The binder covered a patch of a Staphylococcus YolD-like family protein made of one helix face, the neighbouring strands and loops, and a short leucine-bearing helical turn. This surface offered greasy side chains for packing, with amides and exposed backbone for hydrogen bonds. Every structure and binding outcome here came from computation, not experiment.

Target: MPEQFERLHQYAVDQTKIERPILSEDQIHELNQQIHIAFQEQCPIRVRYFKGGWIQTIKMMPDKINYLDQVLIGINLKQQQQIKLSLLDIVQITLCRNAS

Starting binder: HSSSSLEKEAKQVKKELKEMEYNMNYQLFKIVQVEREGKNSPKAKKELANLKKELASMIKRFKKKAKIFKKLIKAILSQ

In silico complex, binder last:
């Protein structure tokens, strides 16, 4: 019993101790495909991103990418306020198909 | 066919702009990946500089094409 908890803790620690996730080429391609579709269809997205040793999740309506600042800019769906997410922190983008 | 030549040209330019945006975003994700790796070697710094130079060139071409699109839309709306 203690050993299986240590293994689960090791997985959690590995996820939280990686300062920046390294993405595969396939993951980078998928990120680009998802954001491209989201811009084209004006579709909300779910973004998983690295912050302070943890993976956080936010839902937003994407607006644009700022290439100099390397940020994804959009509107946070909960607060209806502008949010900027560093591309360095983004791990996954999925389309958020709400019941609408 | 009754489609305006301005409208056909605007649709083609819009398609090209979307393709250019896809490529610029992909280039940016590659740059971000190199920055995530955090390598400090002269080779890694040169690679990053080249990727950024290429992105700047892509953005310049995109801006020129975007100006053409804006002119086309303006002409269509003035019909």
């Amino acid at each position: 019993m203690p050993e299986q908890f240590e293994r689960l803790h090791q997985y959690a620690v590995d996820q939280t101790k990686i300062e920046r996730p390294i993405l595969s080429e396939d993951q980078i391609h998928e990120l680009n495909q998802q954001i491209h579709i989201a811009f084209q269809e004006q579709c909300p997205i779910r973004v998983r991103y690295f912050k302070g040793g943890w993976i956080q999740t936010i839902k937003m309506m994407p607006d644009k990418i700022n290439y100099l600042d390397q940020v994804l800019i959009g509107i946070n769906l909960k607060q209806q306020q502008q949010i900027k997410l560093s591309l360095l922190d983004i791990v996954q983008i999925t389309l958020c198909r709400n019941a609408s | 066919h009754s489609s305006s030549s301005l409208e056909k040209e605007a649709k083609q330019v819009k398609k090209e702009l979307k393709e250019m945006e896809y490529n610029m975003n992909y280039q940016l994700f590659k740059i971000v990946q190199v920055e995530r790796e955090g390598k400090n070697s002269p080779k890694a710094k040169k690679e990053l500089a080249n990727l950024k130079k290429e992105l700047a060139s892509m953005i310049k071409r995109f801006k020129k094409k975007a100006k053409i699109f804006k002119k086309l839309i303006k002409a269509i709306l003035s019909q």

The binder was a 79-residue miniprotein with two helices. The first made most of the contacts, while Leu55 and Ile59 on the second met the target's Tyr67. Swaps always refer to the binder, and the starting design was the first running best.

## Mutant 1

The predicted outcome for N25G with R36Q, against the running best, was a large loss. No reliable complex emerged. On the binder's first helix, Asn25 had hydrogen-bonded to target Tyr67, and Arg36 to the backbone of target Leu87, Leu88 and Ile90. Glycine lacks a side chain and glutamine lacks arginine's reach and charge, so either could have been responsible.

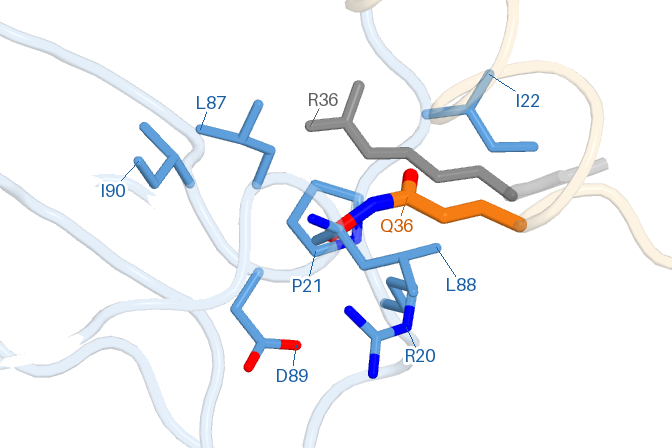
R36Q, with the old side chain gray, the new one orange, and target residues including Leu87, Leu88 and Ile90 blue. Each close-up shows one of several predicted models, with close polar atoms joined by dashes; the text goes by what most predictions agree on, which may be fewer bonds.

## Mutant 2

In silico, the affinity of the N25Y, Q33F, R36M mutant declined steeply, and its placement was uncertain. Binder Gln33 had hydrogen-bonded to the backbone of target Leu23. Neither phenylalanine nor methionine can donate a side-chain hydrogen bond, so the backbone links from positions 33 and 36 were presumably lost.

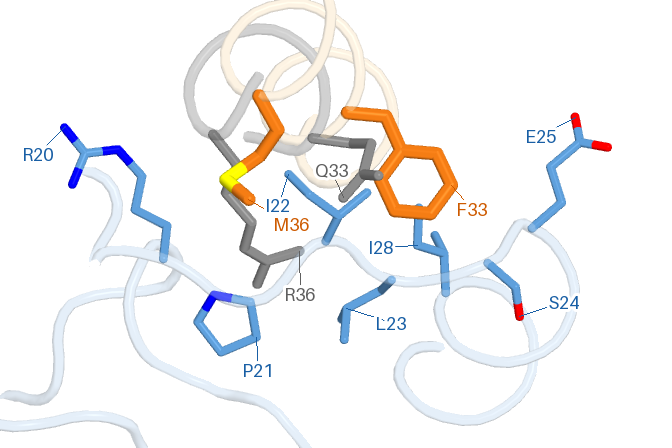
R36M and Q33F laid onto the earlier pose, near target Arg20, Ile22, Leu23 and Ile28.

## Mutant 3

According to the prediction, K18G, Y26G and K30R, all in the first helix, made the binder better at holding the target. Binder Tyr26 had rested against target Ile28, His29 and Asn32, whereas glycine only grazed Asn32. Position 18 remained marginal and position 30 had no lasting contact. The tyrosine was apparently dispensable, though the contacts did not explain the gain. This became the running best.

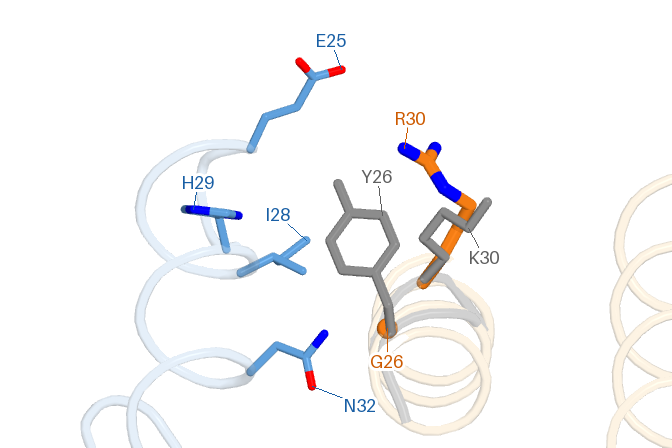
Y26G and K30R beside target Glu25, Ile28, His29 and Asn32.

## Mutant 4

Y22N, K52S and I59Y probably impaired binding severely, leaving no dependable pose. Binder Tyr22 had lain against target Asn32 and His36, and Ile59 against target Tyr67, while Lys52 had no steady partner. Shrinking one packing residue while enlarging another may have spoiled the fit.

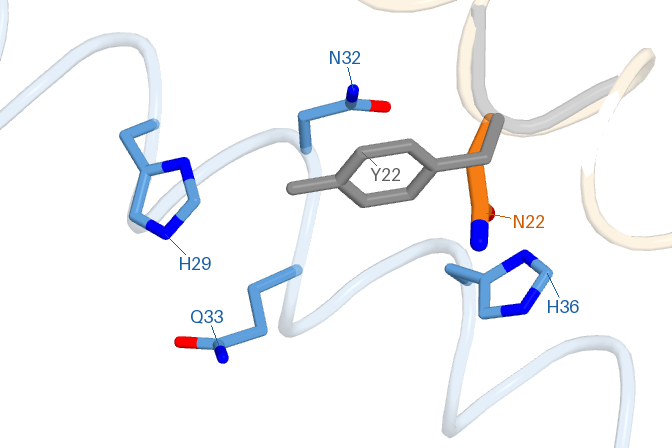
Y22N laid onto the earlier pose, with target His29, Asn32, Gln33 and His36.

## Mutant 5

For E35Q with F62H, the computed outcome was a gain. Binder Gln35 kept the hydrogen bond that glutamate had made to target Gln70, and second-helix position 62 stayed clear of the interface. Some packing on target Arg20, Ile22 and Leu23 was lost. A neutral amide may be cheaper to bury than a carboxylate, but neither swap was tested alone. Both were carried into the new running best.

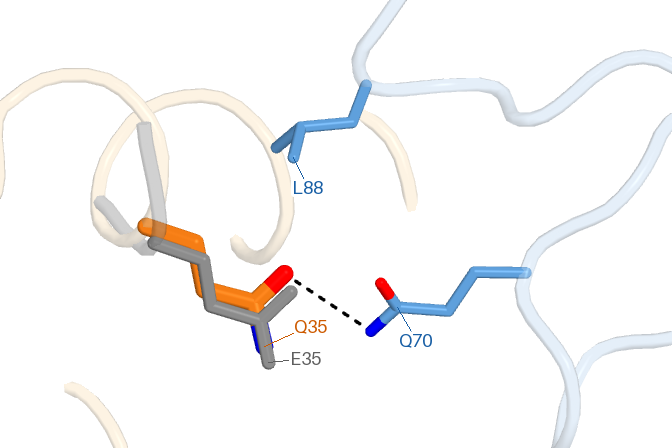
E35Q next to target Gln70 and Leu88.

## Mutant 6

Modelled affinity fell far below the running best with G18D, Y22L and F29M. Binder Asp18 gained a hydrogen bond to target Gln40, and Leu22 kept tyrosine's partners. However, Met29 retained only target Leu31 and Asn32, giving up phenylalanine's contact with Ile35, and binder Arg36 lost its bond to target Ile90. Those losses may have outweighed the new contacts.

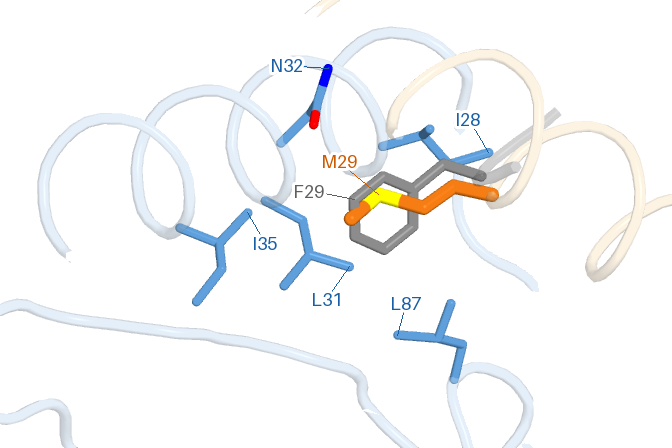
F29M among target Ile28, Leu31, Asn32, Ile35 and Leu87.

## Mutant 7

E9R with F29L was predicted to leave the binder no better or worse at holding the target. Binder position 9 lay outside the interface. Leu29 kept target Leu31 and Asn32 and traded Ile35 for Ile28, suggesting that leucine could fill this greasy site adequately. The running best was unchanged.

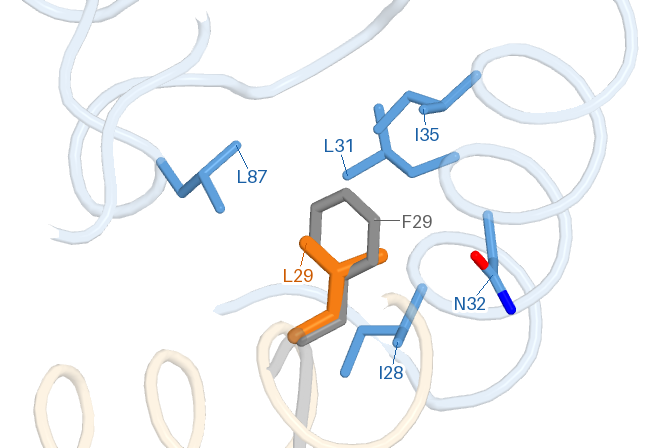
F29L with target Ile28, Leu31, Asn32 and Ile35.

## Mutant 8

N25D with L77A probably impaired binding. Binder Asp25 still hydrogen-bonded to target Tyr67 and added packing on Ile65, so contacts alone did not account for the decline. A charge beside those largely nonpolar residues may have been costly, or losing Leu77, away from the interface, may have loosened the binder's second helix.

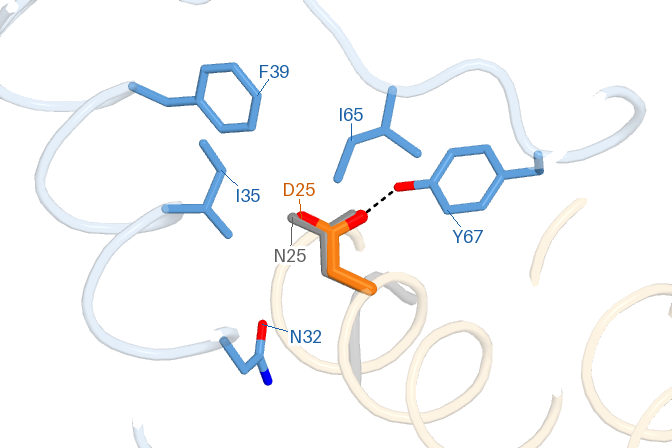
N25D near target Ile35, Phe39, Ile65 and Tyr67.

## Mutant 9

The predicted result of E21Y, V32W and Q33L was a heavy loss. The binder adopted a different pose, with its Tyr21 on target Leu8, His9 and Ala12, its Trp32 on target Met1, and its Leu33 without a partner. Binder Val32 had sat against target Leu87 and Leu88, where tryptophan was perhaps too bulky. Gln33's bond to the target backbone also disappeared.

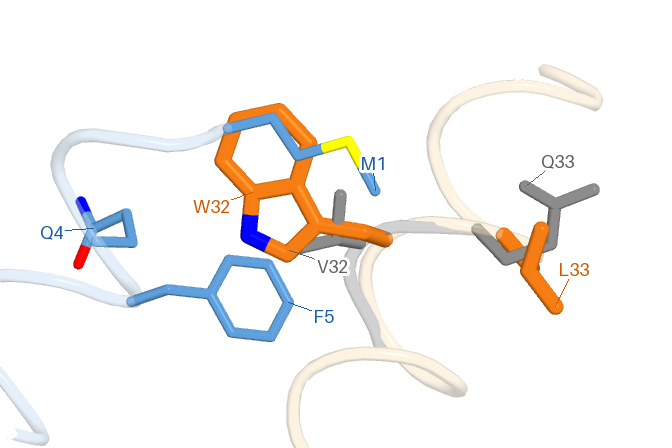
V32W and Q33L, with the old binder laid onto the new pose, near target Met1, Gln4 and Phe5.

## Mutant 10

In silico, affinity dropped sharply for E21F, G26N and L55F, and the binder could not be placed reliably. Binder positions 21 and 26 had only brushed the target, while Leu55 had pressed against target Tyr67. Three larger side chains may have crowded the interface.

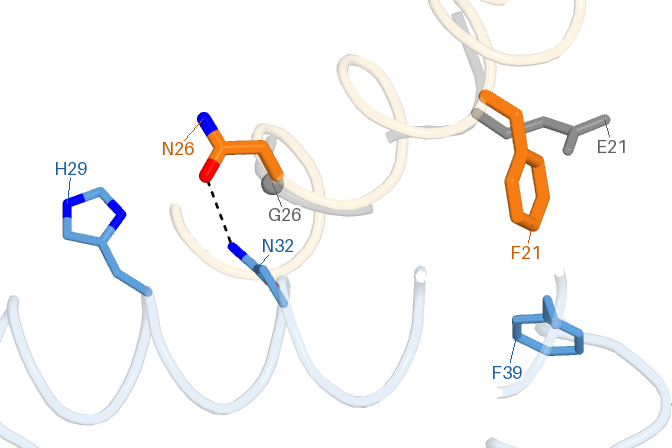
E21F and G26N near target His29, Asn32 and Phe39.

## Mutant 11

According to the prediction, L28K, F29G and E37D made the binder much worse at holding the target. No convincing complex formed. Binder Leu28 had contacted target Tyr67, Gln70 and Leu87, while Glu37 was peripheral. A charge at 28 and no side chain at 29 likely dismantled the hydrophobic centre of the interface.

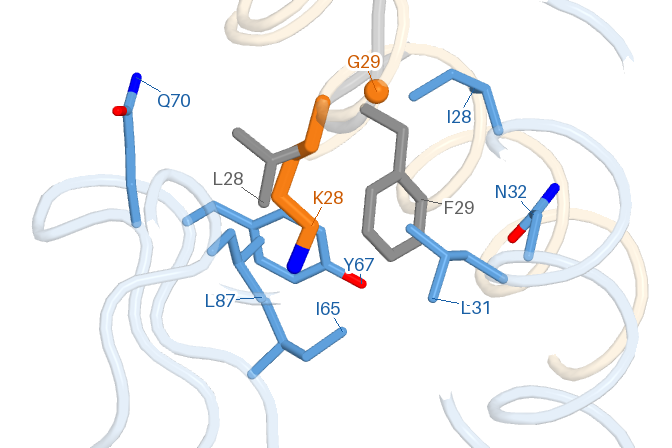
L28K and F29G laid onto the earlier pose, with target Leu31, Tyr67, Gln70 and Leu87.

## Mutant 12

M24G, L28F and L55S probably weakened binding greatly, again without a trustworthy pose. Binder Met24, Leu28 and Leu55 had all packed around target Tyr67. Trimming two and enlarging the third plausibly ruined the cradle for that ring.

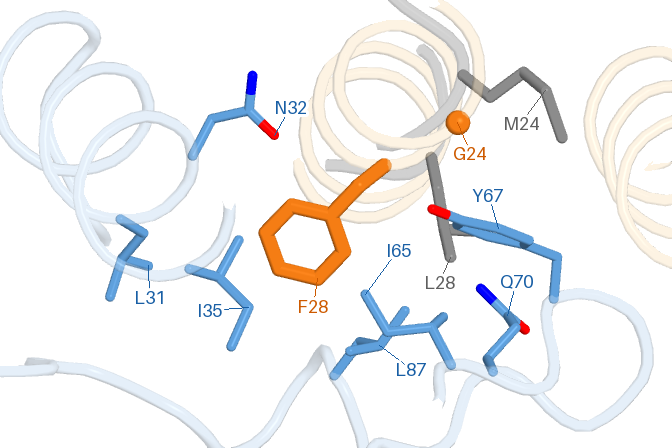
L28F and M24G near target Ile65, Tyr67, Gln70 and Leu87.

## Mutant 13

The computed outcome for F29V with E37Y was a large loss, with the pose unresolved. Valine, short and poorly suited to helices, may not have reached target Leu31 and Asn32 as phenylalanine had. Tyrosine at binder position 37, which had only skimmed target Ile22, could also have interfered.

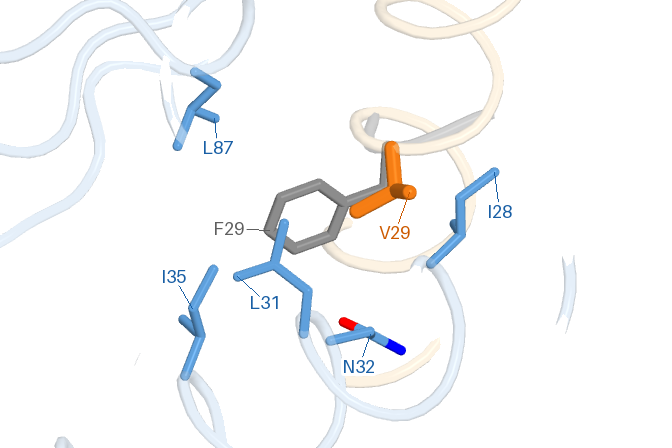
F29V among target Leu31, Asn32, Ile35 and Leu87.

## Mutant 14

With F29L and P42S, modelled affinity was on par with the running best, which stayed in place. Binder Leu29 again packed on target Leu31 and Asn32, while position 42, in the second helix, made no steady contact. This second result suggested that neither an aromatic ring at 29 nor its contact with target Ile35 was essential.

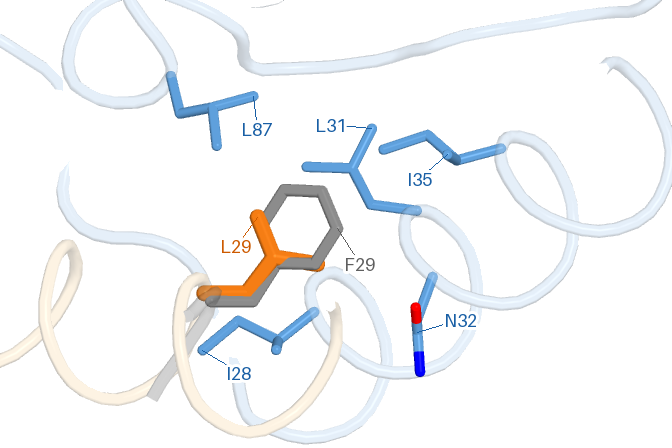
F29L beside target Leu31, Asn32 and Ile35.

## Mutant 15

G26L, F29M and Q35D left the binder with a far weaker predicted hold. Binder Leu26 added packing on target His29 and Asn32, and Met29 touched target Ile28, Leu31 and Asn32. Yet Asp35, shorter than glutamine, lost the hydrogen bond to target Gln70. The extra packing apparently did not compensate, and may itself have been unhelpful.

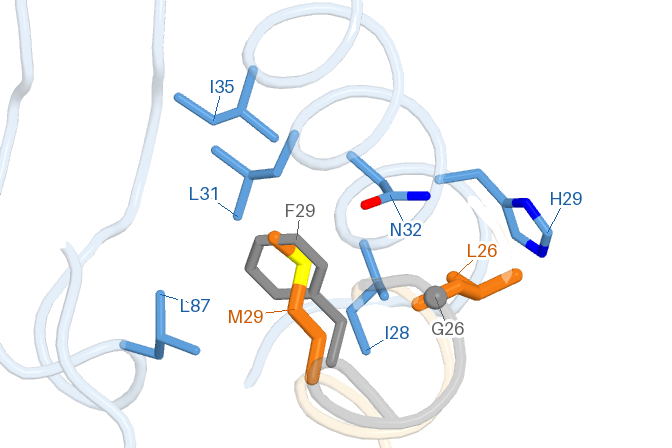
F29M and G26L with target Ile28, His29, Leu31 and Asn32.

## Mutant 16

G26S with Q35V probably impaired binding badly. Binder Ser26, like glycine, only grazed target Asn32. Val35 leaned on target Leu88 but could not hydrogen-bond to Gln70, and binder Leu55 slipped off target Tyr67. Position 35 seemed the likelier cause, since its contacts changed more.

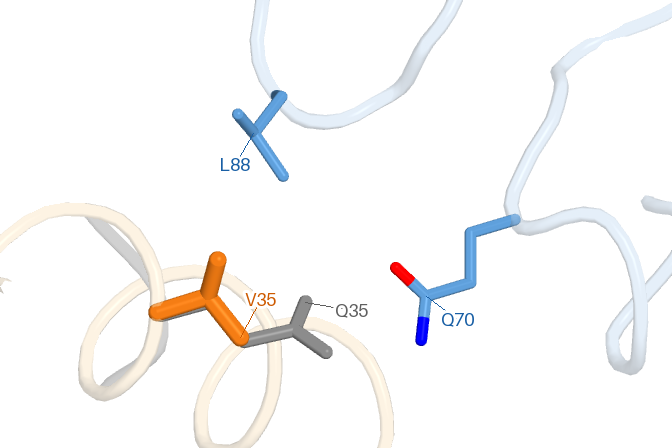
Q35V between target Gln70 and Leu88.

## What the predictions favored

The best design overall was mutant 5, carrying K18G, Y26G, K30R, E35Q and F62H. It was predicted to bind better than the start, with a confidently modelled interface.

Final binder: HSSSSLEKEAKQVKKELGEMEYNMNGQLFRIVQVQREGKNSPKAKKELANLKKELASMIKRHKKKAKIFKKLIKAILSQ

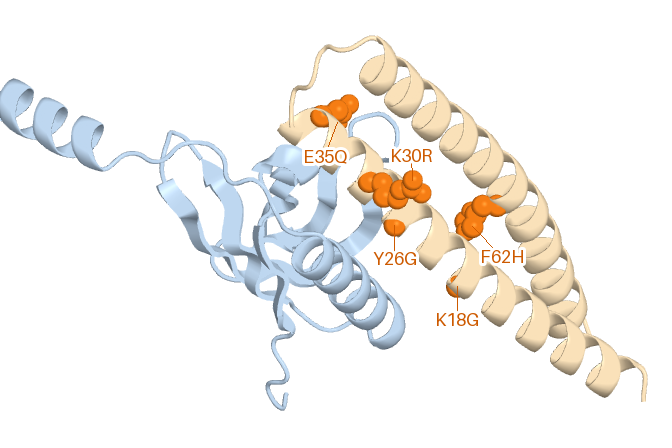
The final complex, with the target pale blue, the binder pale orange, and side chains that differ from the start as orange spheres.

Because swaps came in groups, lessons about single positions remained inferences. The predictions favored a closely fitted hydrophobic centre: binder Met24, Leu28, Leu55 and Ile59 around target Tyr67, Val32 against target Leu87 and Leu88, and phenylalanine or leucine at 29 against target Leu31 and Asn32. Binder Tyr22 covered target Asn32 and His36, while glycine sufficed at 26.

Around that centre, they favored side chains able to make specific hydrogen bonds: binder Asn25 to target Tyr67, Gln33 to the Leu23 backbone, Gln35 to Gln70, and Arg36 to the backbone of Leu87, Leu88 and Ile90. They argued against shortening these polar residues or making them greasy, placing charge at 25 or 28, adding bulk at 28, 32, 55 or 59, and using glycine, valine or methionine at 29.